Fitting a nanobody to a HicB-like antitoxin

This site on the HicB-like antitoxin of a bacterial toxin-antitoxin system is chemically mixed. Strands lie beside a helix, and nonpolar side chains sit among many acidic ones, so a binder must cover the greasy parts without stranding charges away from water. Every structure and outcome here is a computed prediction, and nothing has been measured.

Target: MEYFYAVFTKEDDNVLVSIPDVEICETFGKTWNEAYEMGVDALAACLSEPETIVHPKSTRESLQADNPESEIVPIPVDESIRKKYTKTKRFNVIFPEDLLVRVDEYRAGAGMKRSQLLAEAAEQYLEAQV

Starting nanobody: QVQLVESGGALVQPGGSLRLSCAASGFAYVKSILRWYRQAPGKEREWVAGMSIVLSYTSYEDSVKGRFTISRDDARNTVYLQMNSLKPEDTAVYYCNVHDGKTYWGQGTQVTVSS

In silico complex, binder last:
Amino acid sequence: MEYFYAVFTKEDDNVLVSIPDVEICETFGKTWNEAYEMGVDALAACLSEPETIVHPKSTRESLQADNPESEIVPIPVDESIRKKYTKTKRFNVIFPEDLLVRVDEYRAGAGMKRSQLLAEAAEQYLEAQV
Amino acid sequence: QVQLVESGGALVQPGGSLRLSCAASGFAYVKSILRWYRQAPGKEREWVAGMSIVLSYTSYEDSVKGRFTISRDDARNTVYLQMNSLKPEDTAVYYCNVHDGKTYWGQGTQVTVSS
Repeated sequence: MEYFYAVFTKEDDNVLVSIPDVEICETFGKTWNEAYEMGVDALAACLSEPETIVHPKSTRESLQADNPESEIVPIPVDESIRKKYTKTKRFNVIFPEDLLVRVDEYRAGAGMKRSQLLAEAAEQYLEAQV
Repeated sequence: QVQLVESGGALVQPGGSLRLSCAASGFAYVKSILRWYRQAPGKEREWVAGMSIVLSYTSYEDSVKGRFTISRDDARNTVYLQMNSLKPEDTAVYYCNVHDGKTYWGQGTQVTVSS
């Protein structure tokens, strides 16, 4: 179990997330909770790149000193998470708004990420096409 | 040196459409956060739209959601803001913004929505 420290900074109407130990790993969210979810996803995406081999090296104290108005948050990463994201791709989709609301309500209650639910649903659909 | 140059601002009728462009030089938009801001007369600059390149995640200020779309063209190193169903309250100077460990701003382009 490794921990990467993420720097959360409130900026205007958003929360900026940066992971200094991973080269150019940044994202954001409109709320604190969304920013955390985006930060976990961004870290997993960056670590799944085939040529990215990086380990945590920053301390909480050094990051806090460099970012006095930010929150320093540990994000846990284990081998199962690294394996899970080694063959993933990022892409944009247009999604029906009403359906996305239903997806977000269900996954929140089930403790799932949006990408997890959508990937599982797509797999189930494809398996049903015998 | 990083430079951001916005273009495409114009006078448009209510209900019209307009596409803003932000051309970057000095680096590529890889792994950055791409943002659009706007500033109406007498008001503070406000965030309009953003994109996390790492996640291909986009988000919008509530008043423009469904009407505005942020996108990019990596080959041209350019960020776009497609603005549809424009309203008089969208009148502002629009600024391109890139965050890549540091924050970079463009000079702005004027959008005026008036009959």

Numbering runs sequentially along each chain, without an antibody scheme. Each step edits the binder and is compared with the parent, the best design so far.

We begin with S52P and G101S. S52, in CDR2, hydrogen-bonds to target T27 and lies against F28, while the backbone of G101, in CDR3, bonds to target E26. The pair is predicted to be neutral and is not kept. Proline still meets T27 and F28, but both hydrogen bonds go, so neither seems indispensable.

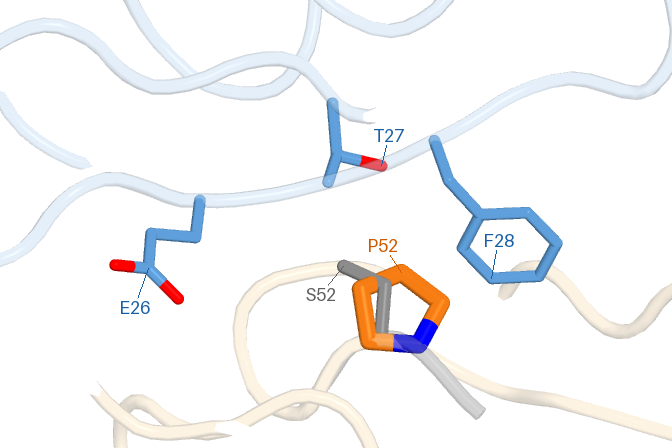
S52P beside target E26, T27 and F28, with the old side chain gray, the new one orange and the target blue. Dashes in these pictures mark polar contacts in a single prediction; the discussion ignores those that don't recur across predictions.

Y57G removes a CDR2 ring that covers target F28 and M38 and hydrogen-bonds to E34. Predicted affinity decreases. Glycine makes no lasting contact, probably leaving that patch between strand and helix uncovered.

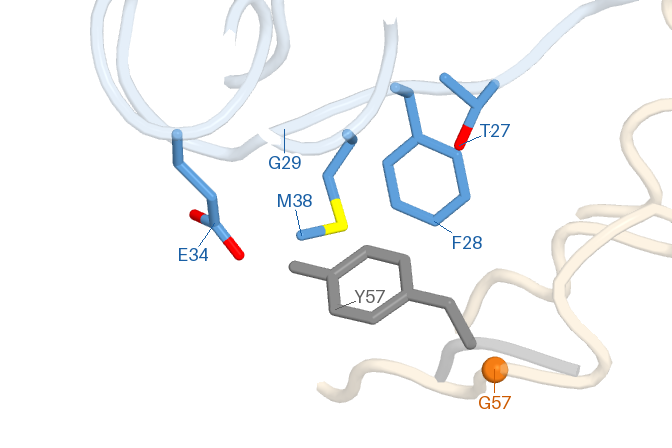
Y57G with target T27, F28, E34 and M38.

Next come L55F and Y57N, replacing that tyrosine and a leucine lodged against target T27, M38, D41 and A42. This is predicted to be strongly deleterious. The complex cannot be modelled reliably, so contacts offer no explanation.

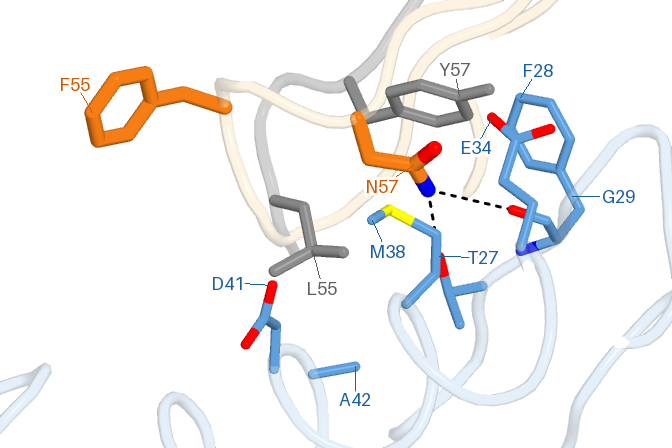
L55F and Y57N with target F28, E34, M38, D41 and A42.

K31R, S32G and V54I come together. In CDR1, K31 rests on target I24 and S32 grazes it; in CDR2, V54 meets target A42 and C46. Predicted affinity increases, and this becomes the parent. R31 stays on I24, G32 brushes I24 and E26, and I54 reaches A45 too. Fuller coverage of the helix's small side chains may contribute, though no edit is isolated.

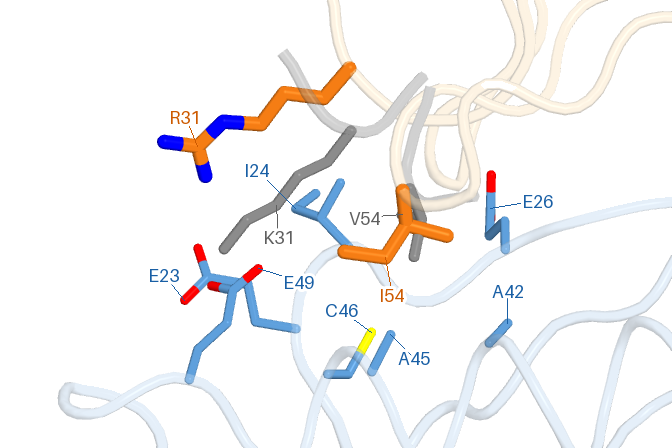
V54I and K31R with target I24, A42, A45, C46 and E49.

R31L, S52D and Y57L alter the residues on target I24, on T27 and F28, and on F28, E34 and M38, respectively. The set is expected to hurt badly. L31 and D52 keep their predecessors' contacts, but L57 only skims M38, and binder I54 and L55 lose target A45 and M38. A looser hold on the helix could be responsible, as could adding a carboxylate to an acidic site.

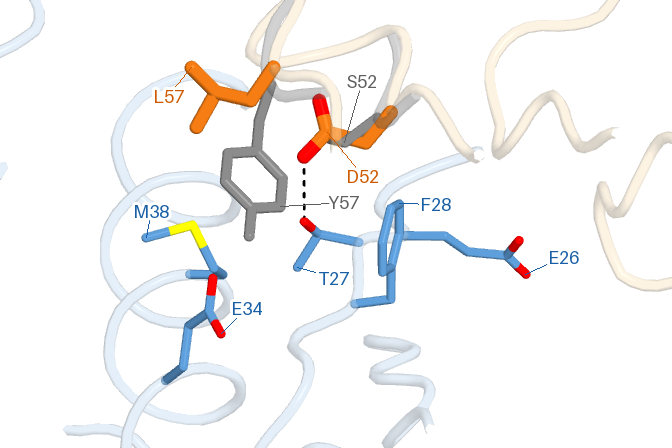
S52D and Y57L with target E26, T27, F28, E34 and M38.

L55A and Y57R replace the leucine on target M38, D41 and A42 and the neighboring tyrosine on F28, E34 and M38. Predicted affinity decreases sharply. R57 forms a salt bridge with E34 and keeps M38 but leaves F28, while A55 merely grazes target T27. The charge pair apparently cannot repay the lost packing.

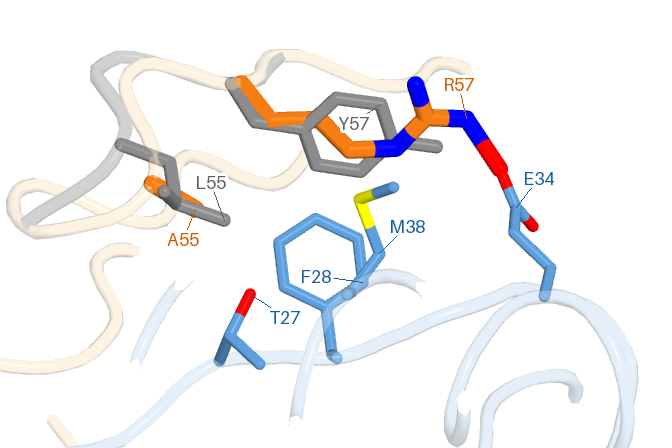
L55A and Y57R near target T27, F28, E34 and M38, with the old binder laid onto the new pose.

I54V and Y57H shorten the residue on target A42, A45 and C46 and shrink the ring on F28 and M38. Predicted affinity holds about level, and the parent stays. Valine gives up A45, and histidine keeps F28 and M38 without bonding to E34. Neither lost contact looks essential, which cautions against crediting I54 for the earlier gain.

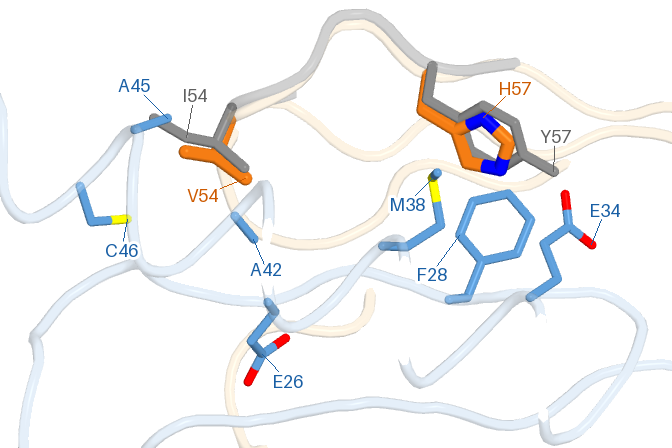
I54V and Y57H with target F28, E34, M38, A42, A45 and C46.

Y57N now appears alone, again removing the ring from target F28, E34 and M38. It is predicted to be neutral and is not retained. Asparagine touches M38 and hydrogen-bonds to target T27 and the F28 backbone, plausibly compensating as glycine could not. That casts suspicion on L55F in the earlier pairing, although the parent differed.

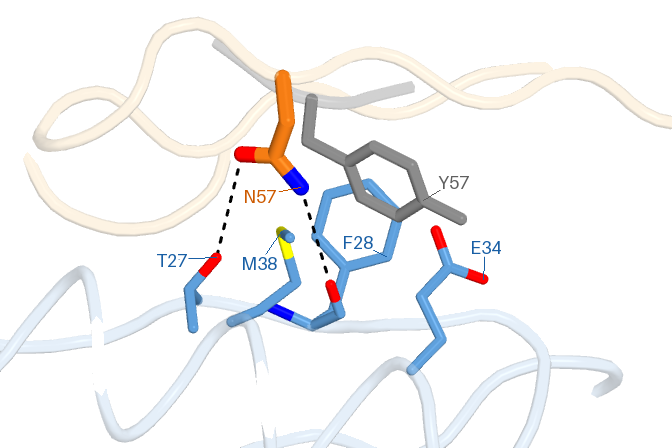
Y57N with target T27, F28, E34 and M38.

Y57F removes the hydroxyl bonded to target E34, while D100L replaces a CDR3 aspartate that grazes target E26. The pair is predicted to be beneficial and is carried forward. F57 lies against F28, E34 and M38, and L100 brushes target I24 and E26. Binder R31 gains a salt bridge to target E49, a hydrogen bond to the E23 backbone and contact with C46. Relief of repulsion near E26 is a plausible contributor, but the edits cannot be separated.

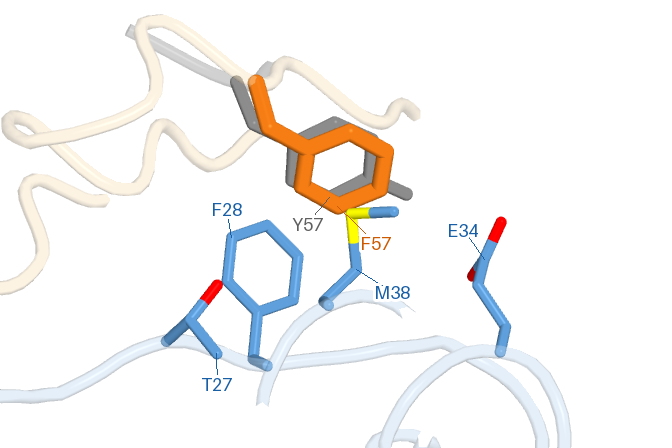
Y57F with target T27, F28, E34 and M38.

G32H puts a ring where glycine lightly meets target I24 and E26. Predicted affinity decreases steeply. Histidine settles on I24, but binder R31 loses target C46, I54 loses A42, and G101 loses its bond to E26. The bulk probably displaces the surrounding loops.

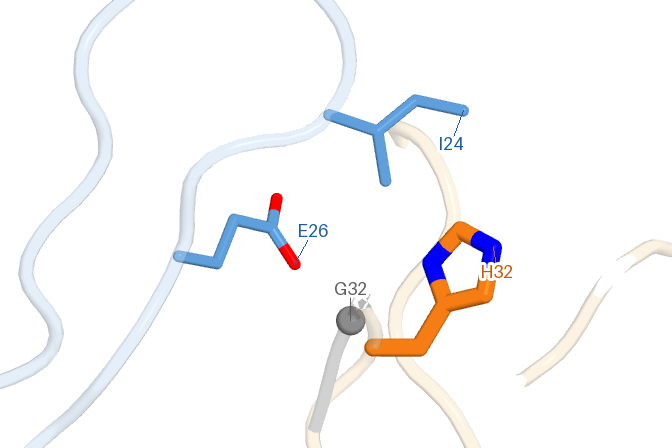
G32H with target I24 and E26.

In the next step, I33L, L55S and F57Y change the isoleucine spanning target L16, E26, T27 and F28, the leucine on M38, D41 and A42, and the ring on F28, E34 and M38. They are expected to hurt. L33 loses L16 and F28, S55 trades the helix for a hydrogen bond to T27, and Y57 bonds to E34 again. Reduced packing at binder positions 33 and 55 is a likely cost.

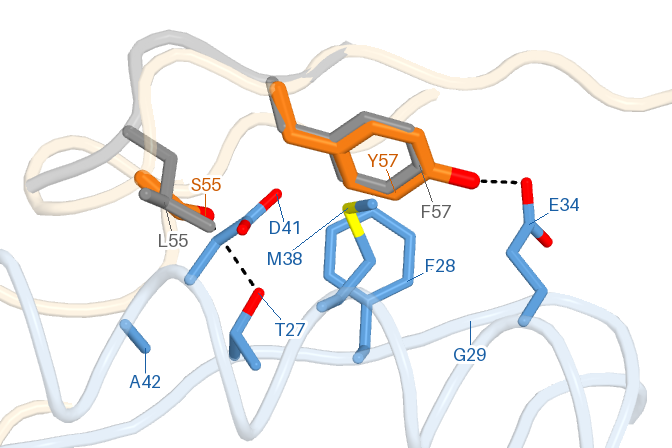
F57Y and L55S with target T27, F28, E34, M38, D41 and A42.

R35Q, G50R and S52D replace the salt-bridge partner of target E11, a glycine just reaching F28, and the serine bonded to T27. The combination is predicted to be highly deleterious. Q35 loses touch with the target, while D52 keeps the T27 bond. R50 pairs with target D12 and reaches N14, L16 and F28, but binder I33 loses F28, and W47 loses N14 and K30. Crowding may contribute, as may the lost bridge or the added acid.

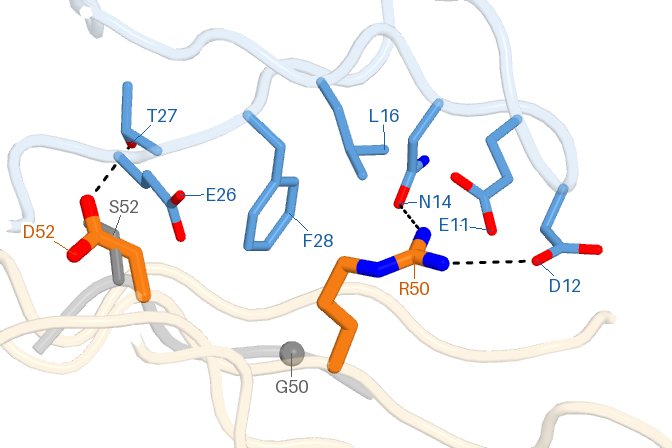
S52D and G50R with target E11, D12, N14, L16, T27 and F28.

Y29F removes a hydroxyl from a CDR1 residue that makes no persistent target contact. Predicted affinity increases, giving a new parent. F29 also stays clear of the target, so contacts do not explain the gain; an effect on loop shape is only a guess.

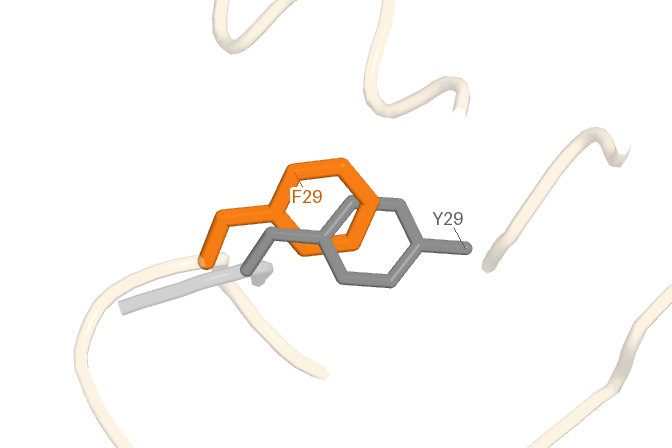
Y29F, with no target residue close enough to draw.

L55T and H99R change the leucine on target M38, D41 and A42 and a CDR3 histidine that touches target L16 and bonds to E26. Together they are predicted to be neutral, leaving the parent in place. T55 keeps D41 and A42 but loses M38, while R99 keeps L16 and forms a salt bridge with E26. Both may be tolerated, or their effects may cancel.

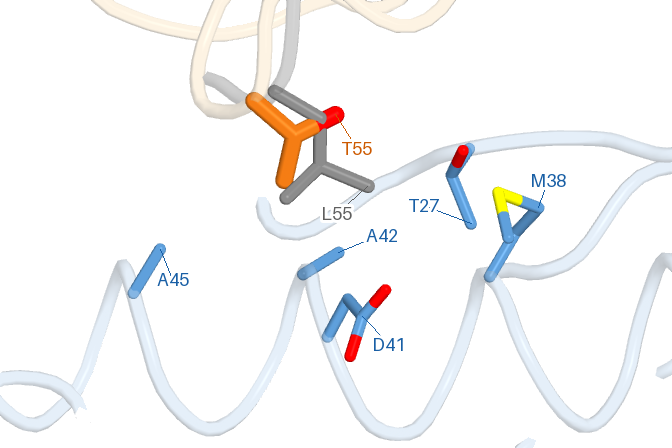
L55T with target T27, M38, D41, A42 and A45.

I33S, F57S and S59H replace residues that all touch target F28, with I33 also on E26 and T27 and F57 on E34 and M38. A large decrease in affinity is predicted. No trustworthy pose emerges, so stripping the cover from F28 is only a possible cause.

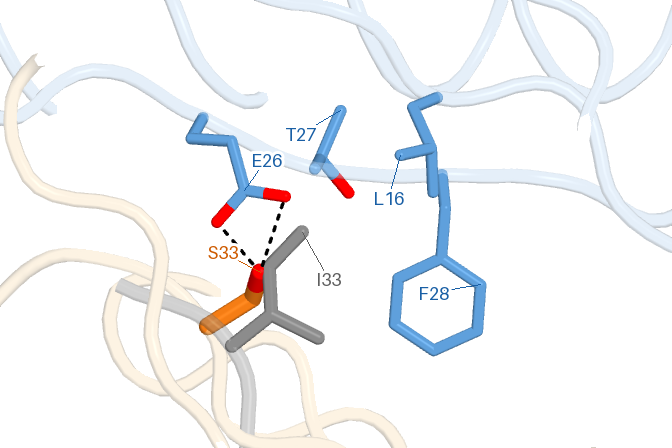
I33S with target L16, E26, T27 and F28.

The best design carries Y29F, K31R, S32G, V54I, Y57F and D100L. Its interface is modelled with confidence, and its predicted binding is far better than at the start.

Final nanobody: QVQLVESGGALVQPGGSLRLSCAASGFAFVRGILRWYRQAPGKEREWVAGMSIILSFTSYEDSVKGRFTISRDDARNTVYLQMNSLKPEDTAVYYCNVHLGKTYWGQGTQVTVSS

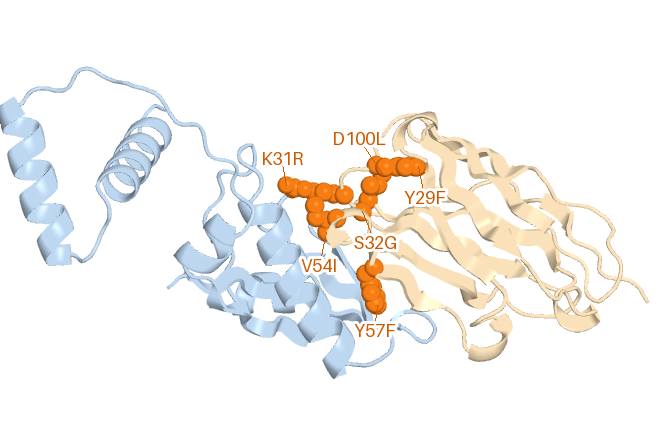
The whole final complex, with the target pale blue, the binder pale orange and side chains that differ from the start as orange spheres.

The predictions favor covering target F28 and the adjacent helix. On the binder, that means isoleucine at 33, isoleucine or valine at 54, leucine at 55 (threonine passes alongside R99), and phenylalanine at 57, where tyrosine, histidine and asparagine also serve. Around this core they favor polar partners: binder R31 for target E49, R35 for E11, Y37 for D12, S52 for T27, D62 for K30, and histidine or arginine at 99 for E26. The best design also has a tiny residue at 32, phenylalanine at 29 and no acid at 100.

They disfavor histidine at 32, glycine at 57, and gaining a salt bridge at the expense of packing. Aspartate at 52, arginine at 50, and phenylalanine, alanine or serine at 55 also warrant caution, though each appears only alongside other edits.